Recognition of a Paenibacillus metallo-endopeptidase by a minibinder

The target was an ImmA/IrrE family metallo-endopeptidase from Paenibacillus, possibly a single domain of the protein. Its site combined a short helix, the adjoining loops and strand, and polar and charged side chains from other helices.

Target sequence: MQIKVAGTHYEVVREKLLGAAENIYGDANFTIHRIRIDESITPERAQQTLIHELLHAIFYEAGYDEQDEDVIRRVSTVLYQVLADNDVLSLMEEVAEKAVIH

Starting binder, 94 residues: SLREEAKEAFERLASVQYKLSGGKYPSGQYPSLEEMRENAKKFSPDELKEMIEVLEYFKDFVKENYGEEDKEKVEKVVENINKQIDLLEEVLNQ

Predicted starting complex, target first:
């Protein structure tokens, strides 16, 4: 799986026993452009973990070499809920089209 | 069933890891062994014993179900789990 972040392609992998071996549900490696997500966590936890690691990658590609984990955790939790509760892309299209229709 | 047993085993492990993290979402950076030790002191002896039982069960579970497919990863899991058992036993015996 891949995701493009500011022109950089990150590989997204589901890794067996990541949580059990390393005590993390996921991580982001900016040198090799890889996001790992533990294979055994629930679908909802995997989605939340992806958003958390994606936010790390967004900050890094925006020029923040160090990211405060407390900020990432709090913001990604809310961001995940926004994405889970809404169809943001459809809303963006709707907003852009409002002035075009009679 | 084995699928249901696997789901339960991972969920029980996640509960222990959540407690040792101090209630933080474990992503990117996990607390040091010293921080985990301090977090463990907040639990009763009975809770510590239950956490140890969960960790011991998971160690046996992973050896049985993953031991032939990924020996290197299983060894890393066992090493990590043993570190967590050791710190819980130290706290329990203080």
């Amino acid at each position: 799986m891949q995701i493009k972040v500011a022109g950089t392609h990150y590989e997204v992998v589901r890794e067996k026993l990541l949580g059990a071996a390393e005590n993390i549900y996921g991580d982001a490696n900016f040198t090799i452009h890889r996001i790992r997500i533990d294979e055994s966590i629930t679908p909802e936890r995997a989605q939340q973990t992806l958003i958390h690691e994606l936010l790390h990658a967004i900050f890094y590609e925006a020029g923040y070499d160090e990211q405060d984990e407390d900020v990432i955790r709090r913001v990604s939790t809310v961001l995940y809920q926004v994405l889970a509760d809404n169809d943001v892309l459809s809303l963006m299209e709707e907003v852009a089209e409002k002035a075009v229709i009679h | 069933s084995l699928r249901e047993e696997a789901k339960e085993a991972f969920e029980r492990l996640a509960s222990v890891q959540y407690k040792l993290s101090g209630g933080k979402y474990p992503s990117g950076q996990y607390p040091s062994l010293e921080e985990m030790r301090e977090n463990a002191k907040k639990f009763s002896p009975d809770e510590l014993k239950e956490m140890i039982e969960v960790l011991e069960y998971f160690k046996d579970f992973v050896k049985e179900n993953y031991g032939e497919e990924d020996k290197e990863k299983v060894e890393k899991v066992v090493e990590n789990i043993n570190k967590q058992i050791d710190l819980l036993e130290e706290v329990l015996n203080q």

All structures and changes in binding described here were computed, and none was measured. Each variant was made from, and compared with, the baseline, meaning the best design up to that point.

The first variant combined Leu13Val and Gln17Tyr in the binder's first helix. Leu13 had rested on target Ala20, while Gln17 had hydrogen-bonded to target Asn23 and the Gly19 backbone. The variant was predicted to bind far more weakly. No reliable pose emerged, so neither mutation could be singled out.

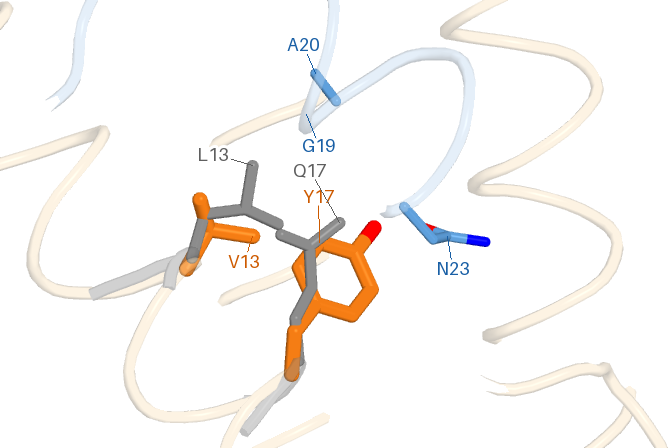
Gln17Tyr and Leu13Val are laid onto the earlier pose, with old side chains gray, new ones orange, and target Gly19, Ala20 and Asn23 blue. Dashes in these pictures mark polar contacts in a single prediction; the text counts only contacts that most of the models share.

Gln17Leu, made alone, replaced the same hydrogen-bonding glutamine. Binding was predicted to be tighter, and this became the baseline. The leucine had no steady partner, but the pose shifted, and the backbone of binder Pro26 and Ser27 gained hydrogen bonds to target Tyr25 and Arg45. That repositioning may have outweighed the loss of the glutamine's bonds.

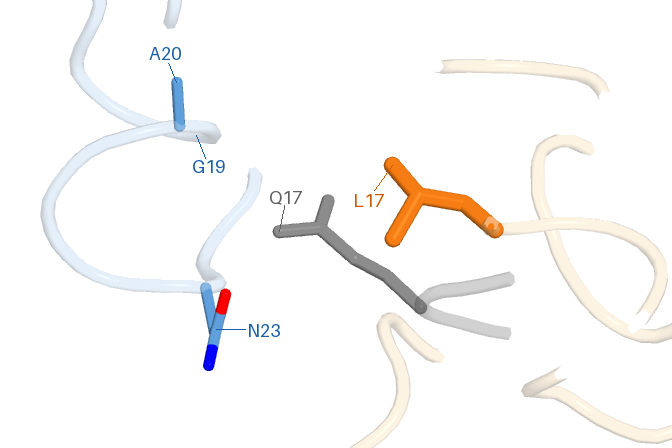
Gln17Leu is shown with target Gly19, Ala20 and Asn23.

Ser15Asp changed a first-helix residue that had no lasting contact with the target. The prediction was for much weaker binding, and the complex could not be modelled with confidence. Contacts offered no explanation, although aspartate is often unfavorable within a helix.

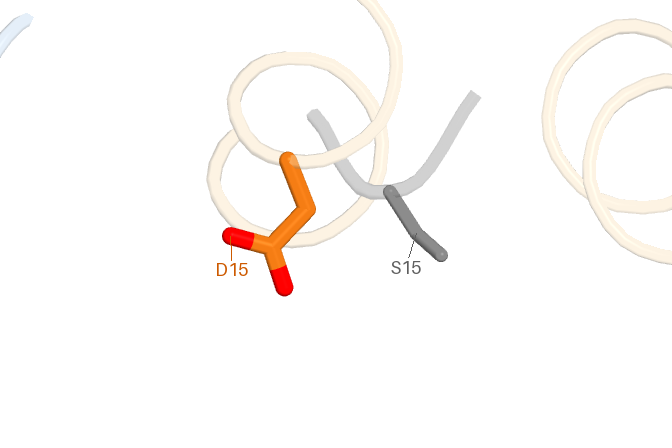
Ser15Asp is shown with no target residue close enough to draw.

In the fourth helix, Gln84Asn shortened a side chain that had hydrogen-bonded to target Asn23. This variant was predicted to bind far more weakly. Asn84 kept the amide group but made no steady contact, suggesting that being one methylene shorter left it out of reach.

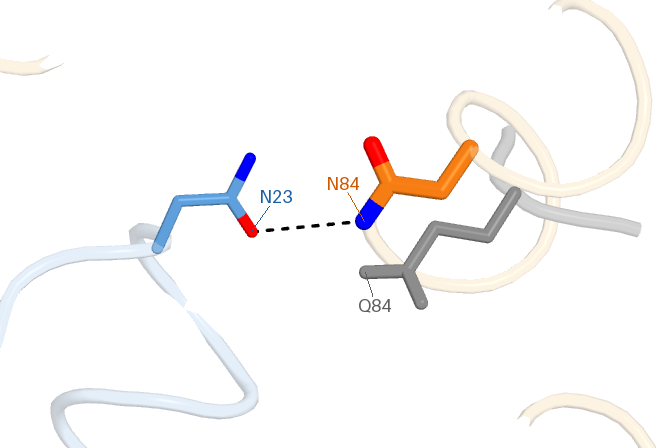
Gln84Asn is shown with target Asn23.

Gln29Val and Tyr30Thr were paired in the loop after the binder's first helix. Gln29 had touched target Arg73, and Tyr30 had lain against target Gly19, Asn23, Ile24 and Tyr25, hydrogen-bonding to the Gly19 backbone. Predicted binding weakened. In a shifted pose, Val29 met target Glu69 and Thr30 bonded to the backbone of target Glu22, while the loop hydrogen bonds gained with Gln17Leu disappeared. The smaller residues apparently did not make up for what was lost.

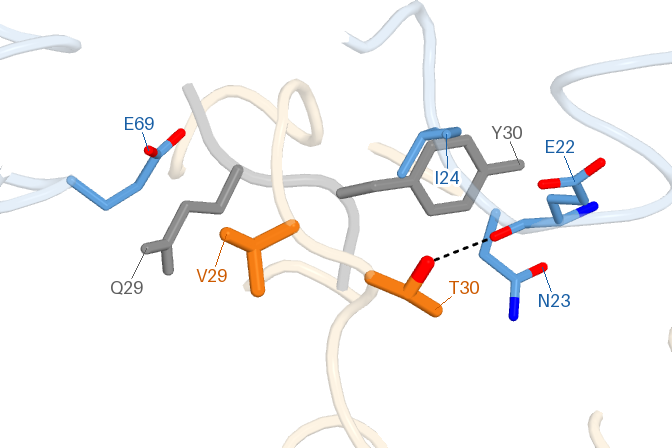
Tyr30Thr and Gln29Val are shown with target Glu22, Asn23, Ile24 and Glu69, the old binder laid onto the new pose.

Leu13His, Ser27Tyr and Lys73Leu came together. In the baseline, Leu13 had no steady partner, and the Ser27 backbone bonded to target Arg45. Lys73, in the fourth helix, touched target Leu17 and formed a salt bridge with target Glu15, but also lay near the like charge of target Arg36. The variant was predicted to bind more tightly, and all three mutations were carried forward.

The pose moved, and some loop hydrogen bonds were lost. His13 now met target Ala20, Tyr27 lay against target Thr49 and His52, and Leu73 against target Lys16 and Leu17. The binder's own Leu17 reached target Asn23 and Tyr25. Broader packing and relief of charge repulsion were both plausible causes, but their shares could not be separated.

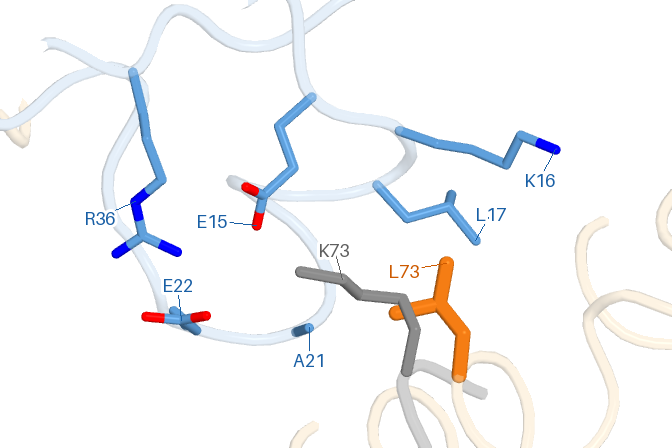
Lys73Leu is shown with target Glu15, Lys16, Leu17, Ala21, Glu22 and Arg36.

Pro26Ser, Tyr66Trp and Glu69Trp altered three binder loop positions. Pro26 had rested on target Tyr25 and shared a main-chain hydrogen bond with it, Tyr66 had touched target Lys16 and Leu17, and Glu69 had grazed that lysine. Much weaker binding was predicted. Trp66 kept the tyrosine's partners and Trp69 found none, while Ser26 only brushed the target and binder Gly28 lost its main-chain bond to target Gly26. Proline's rigidity may have held the loop in register, though this was not tested alone.

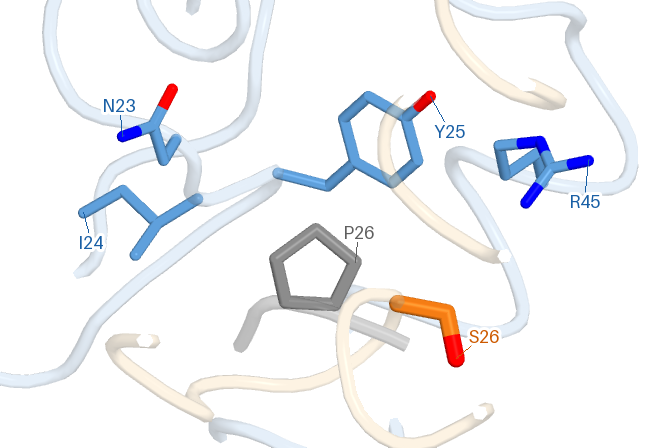
Pro26Ser is shown with target Asn23, Ile24, Tyr25 and Arg45.

Lys71Ala trimmed a fourth-helix side chain with no steady target contact. Predicted binding was essentially unchanged, and the baseline stood. Alanine also made no contact, as expected of a position outside the interface.

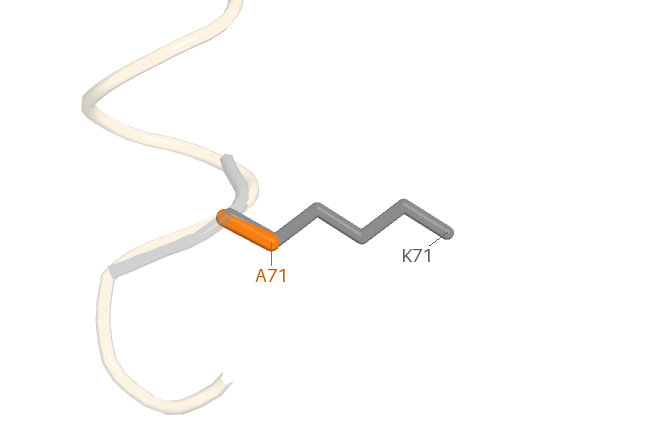
Lys71Ala is shown with no target residue within drawing range.

Phe10Leu and His13Leu replaced two rings in the first helix. Phe10 had lain against target Leu17 and Ser40, and His13 against target Ala20. The pair was predicted to bind far more weakly. Leu10 reached only target Ser40, and Leu13 had no steady partner. As the pose shifted, binder Leu17 lost packing and binder Pro26 lost its main-chain bond, although Tyr30 in the same loop gained contacts. One or both rings probably helped to seat the helix.

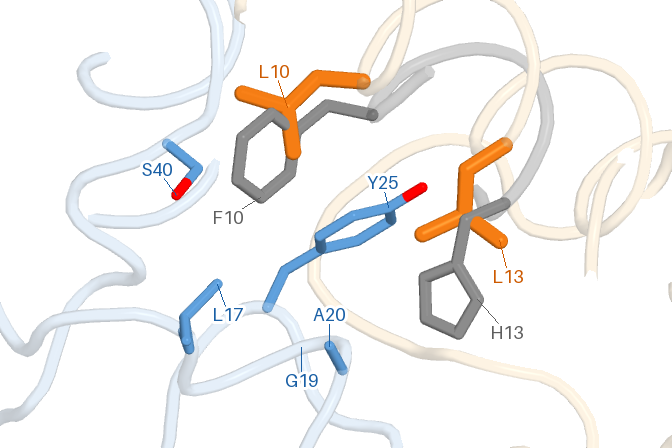
Phe10Leu and His13Leu are shown with target Leu17, Gly19, Ala20, Tyr25 and Ser40.

Glu8Arg and Tyr18Ile changed two first-helix residues, neither in steady contact with the target. This variant was predicted to bind more tightly and became the baseline. The new residues made no steady contact either, but target Arg73 gained a hydrogen bond with the backbone of binder Tyr25 and packing from binder Tyr27, while binder Asn80 lost its contact with target Ala21. The benefit was presumably indirect and could not be assigned to either mutation.

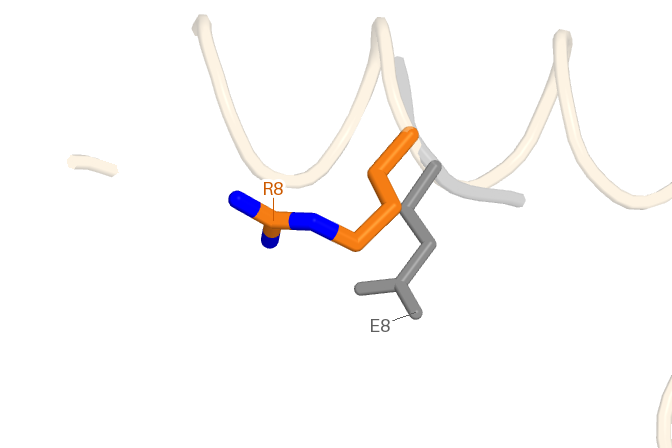
Glu8Arg is shown with no target residue near enough to appear.

Leu17Met was combined with Asn80Ser. Binder Leu17 had touched target Gly19, Asn23 and Tyr25, and Asn80, in the fourth helix, had hydrogen-bonded to target Asn23 and the Ala20 backbone. The computed result was weaker binding. Met17 no longer touched target Gly19, and Ser80 only grazed the asparagine's partners. Serine was probably too short to keep those bonds, though methionine may also have carried a cost.

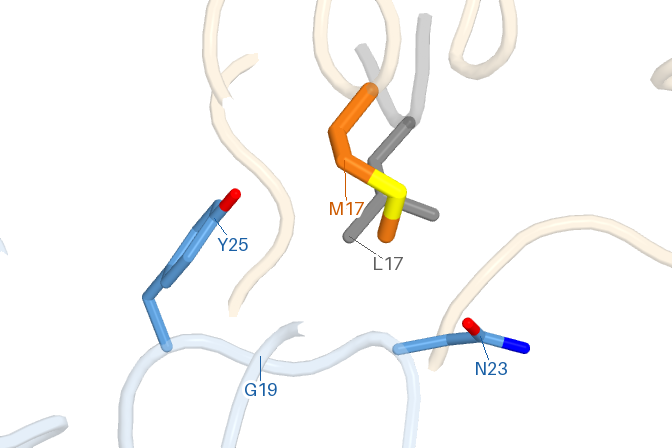
Leu17Met is shown with target Gly19, Asn23 and Tyr25.

Tyr30Arg replaced a loop residue that in this baseline rested on target Asn23. The variant was predicted to bind about as tightly and was not kept. Arg30 touched target Asn23 and Ile24 and made both a salt bridge and a backbone hydrogen bond with target Glu22. The nearby positive charge of target Arg36 may have offset these gains.

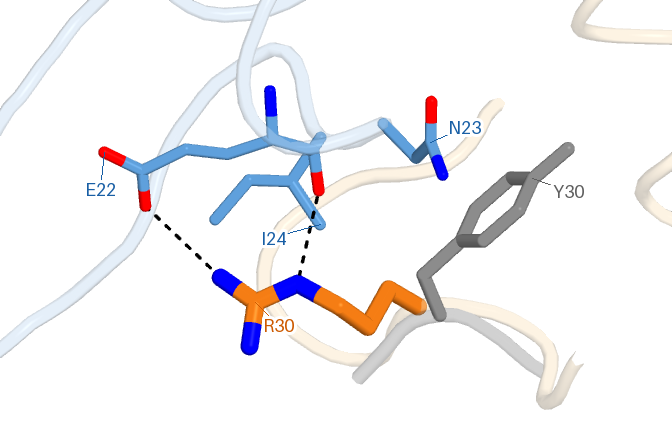
Tyr30Arg is shown with target Glu22, Asn23 and Ile24.

Phe10Tyr, Tyr25Arg and Tyr30Phe changed three aromatic residues. Phe10 had touched target Leu17 and Ser40, and Tyr30 target Asn23. Binder Tyr25 had lain against target Tyr25 and Arg45, its backbone bonded to target Arg73. Binding was predicted to be far weaker. Tyr10 lost contact with target Leu17, whereas Phe30 touched target Asn23 and Ile24. Arg25 kept the packing partners but set a positive charge beside target Arg45, and binder Lys24 now lay close to target Arg73. Repulsion and lost packing could both have contributed.

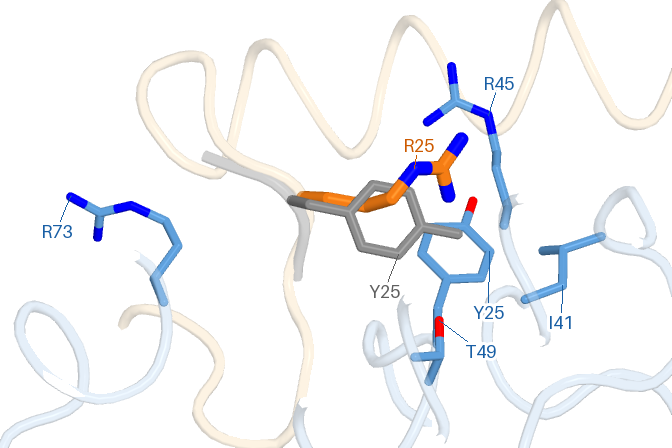
Tyr25Arg is shown with target Tyr25, Ile41, Arg45, Thr49 and Arg73.

Tyr27Lys was paired with Leu73Ile. Tyr27 had contacted target Thr49, His52 and Arg73, and Leu73 target Lys16 and Leu17. Predicted binding stayed about the same, so the baseline was retained. Lys27 still lay along target Thr49 and His52, despite nearing the like charge of Arg73, and Ile73 still touched target Leu17. That packing was apparently sufficient.

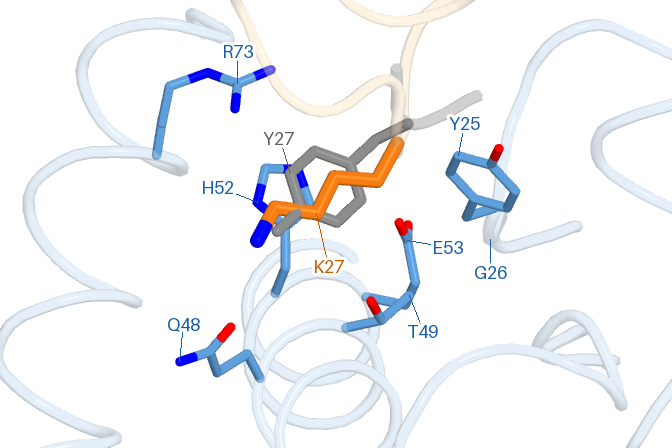
Tyr27Lys is shown among target residues including Thr49, His52, Glu53 and Arg73.

Leu17Met appeared again, now with Tyr66Leu. Binder Leu17 had rested on target Gly19, Asn23 and Tyr25, and Tyr66 on target Lys16 and Leu17. The variant was predicted to bind more weakly. Met17 again missed target Gly19, and Leu66 scarcely reached the tyrosine's partners. Methionine may have fitted less well than branched leucine, but both variants containing it also shortened another interface residue.

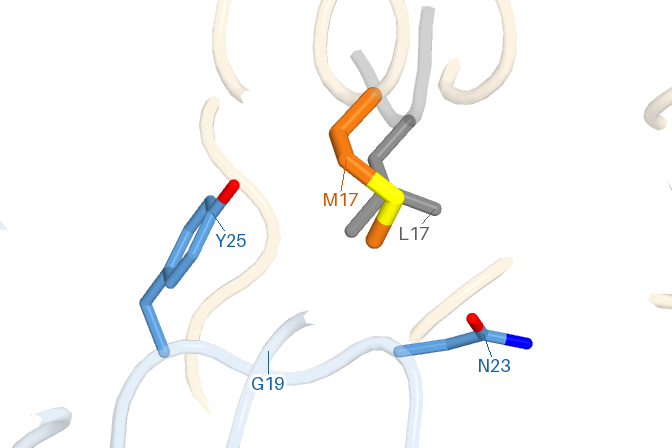
Leu17Met is shown beside target Gly19, Asn23 and Tyr25.

Lys83Arg exchanged basic residues at a fourth-helix position with no lasting target contact. No appreciable change in binding was predicted, and the mutation was not kept. Arginine likewise found no partner, which probably explained the result.

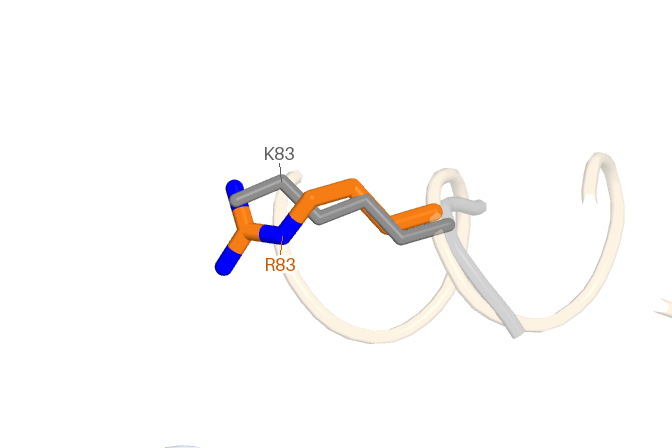
Lys83Arg is shown with no target residue close enough to draw.

The best design overall was the baseline established by Glu8Arg and Tyr18Ile, which also carried Leu13His, Gln17Leu, Ser27Tyr and Lys73Leu. It was predicted to bind far more tightly than the starting binder, and its interface was modelled with confidence.

Final binder: SLREEAKRAFERHASVLIKLSGGKYPYGQYPSLEEMRENAKKFSPDELKEMIEVLEYFKDFVKENYGEEDKELVEKVVENINKQIDLLEEVLNQ

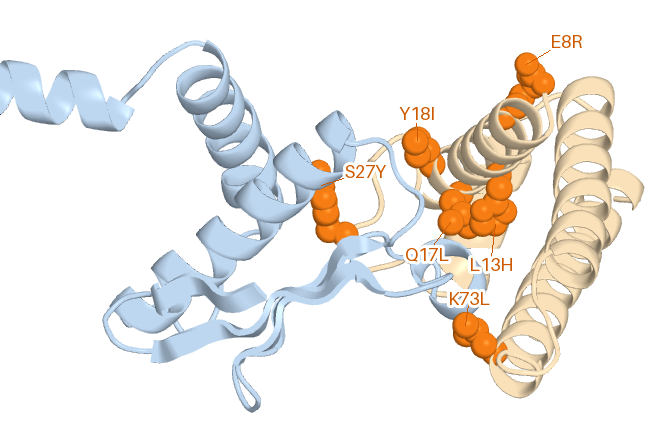
The whole final complex is shown with the target pale blue, the binder pale orange, and side chains that differ from the start as orange spheres.

The predictions favored a binder that covered target Leu17, Ala20 and Ala21 with largely nonpolar side chains: rings at binder positions 10, 13, 58 and 66, valines at 62 and 77, and leucine or isoleucine at 73. At binder position 17, leucine was preferred to glutamine and came to rest on target Gly19, Asn23 and Tyr25. Beside this packing, binder Asn80 and Gln84 offered amides to target Asn23, with the clearest evidence for side-chain length at position 84. Binder Asp70 and Lys76 formed salt bridges with target Lys16 and Glu22, though their value was not tested.

In the binder loop, the favored arrangement paired the backbones of Pro26 and Gly28 with target Tyr25 and Gly26 and kept an uncharged aromatic residue at position 25. Positions 27 and 30 were more tolerant, accepting tyrosine or a long basic side chain. The predictions argued against shortening binder Gln84 or placing aspartate at position 15. Less directly, because those mutations came in groups, they also argued against smaller side chains at binder positions 10, 30, 66 and 80, loss of the loop proline, and a positive charge beside target Arg45.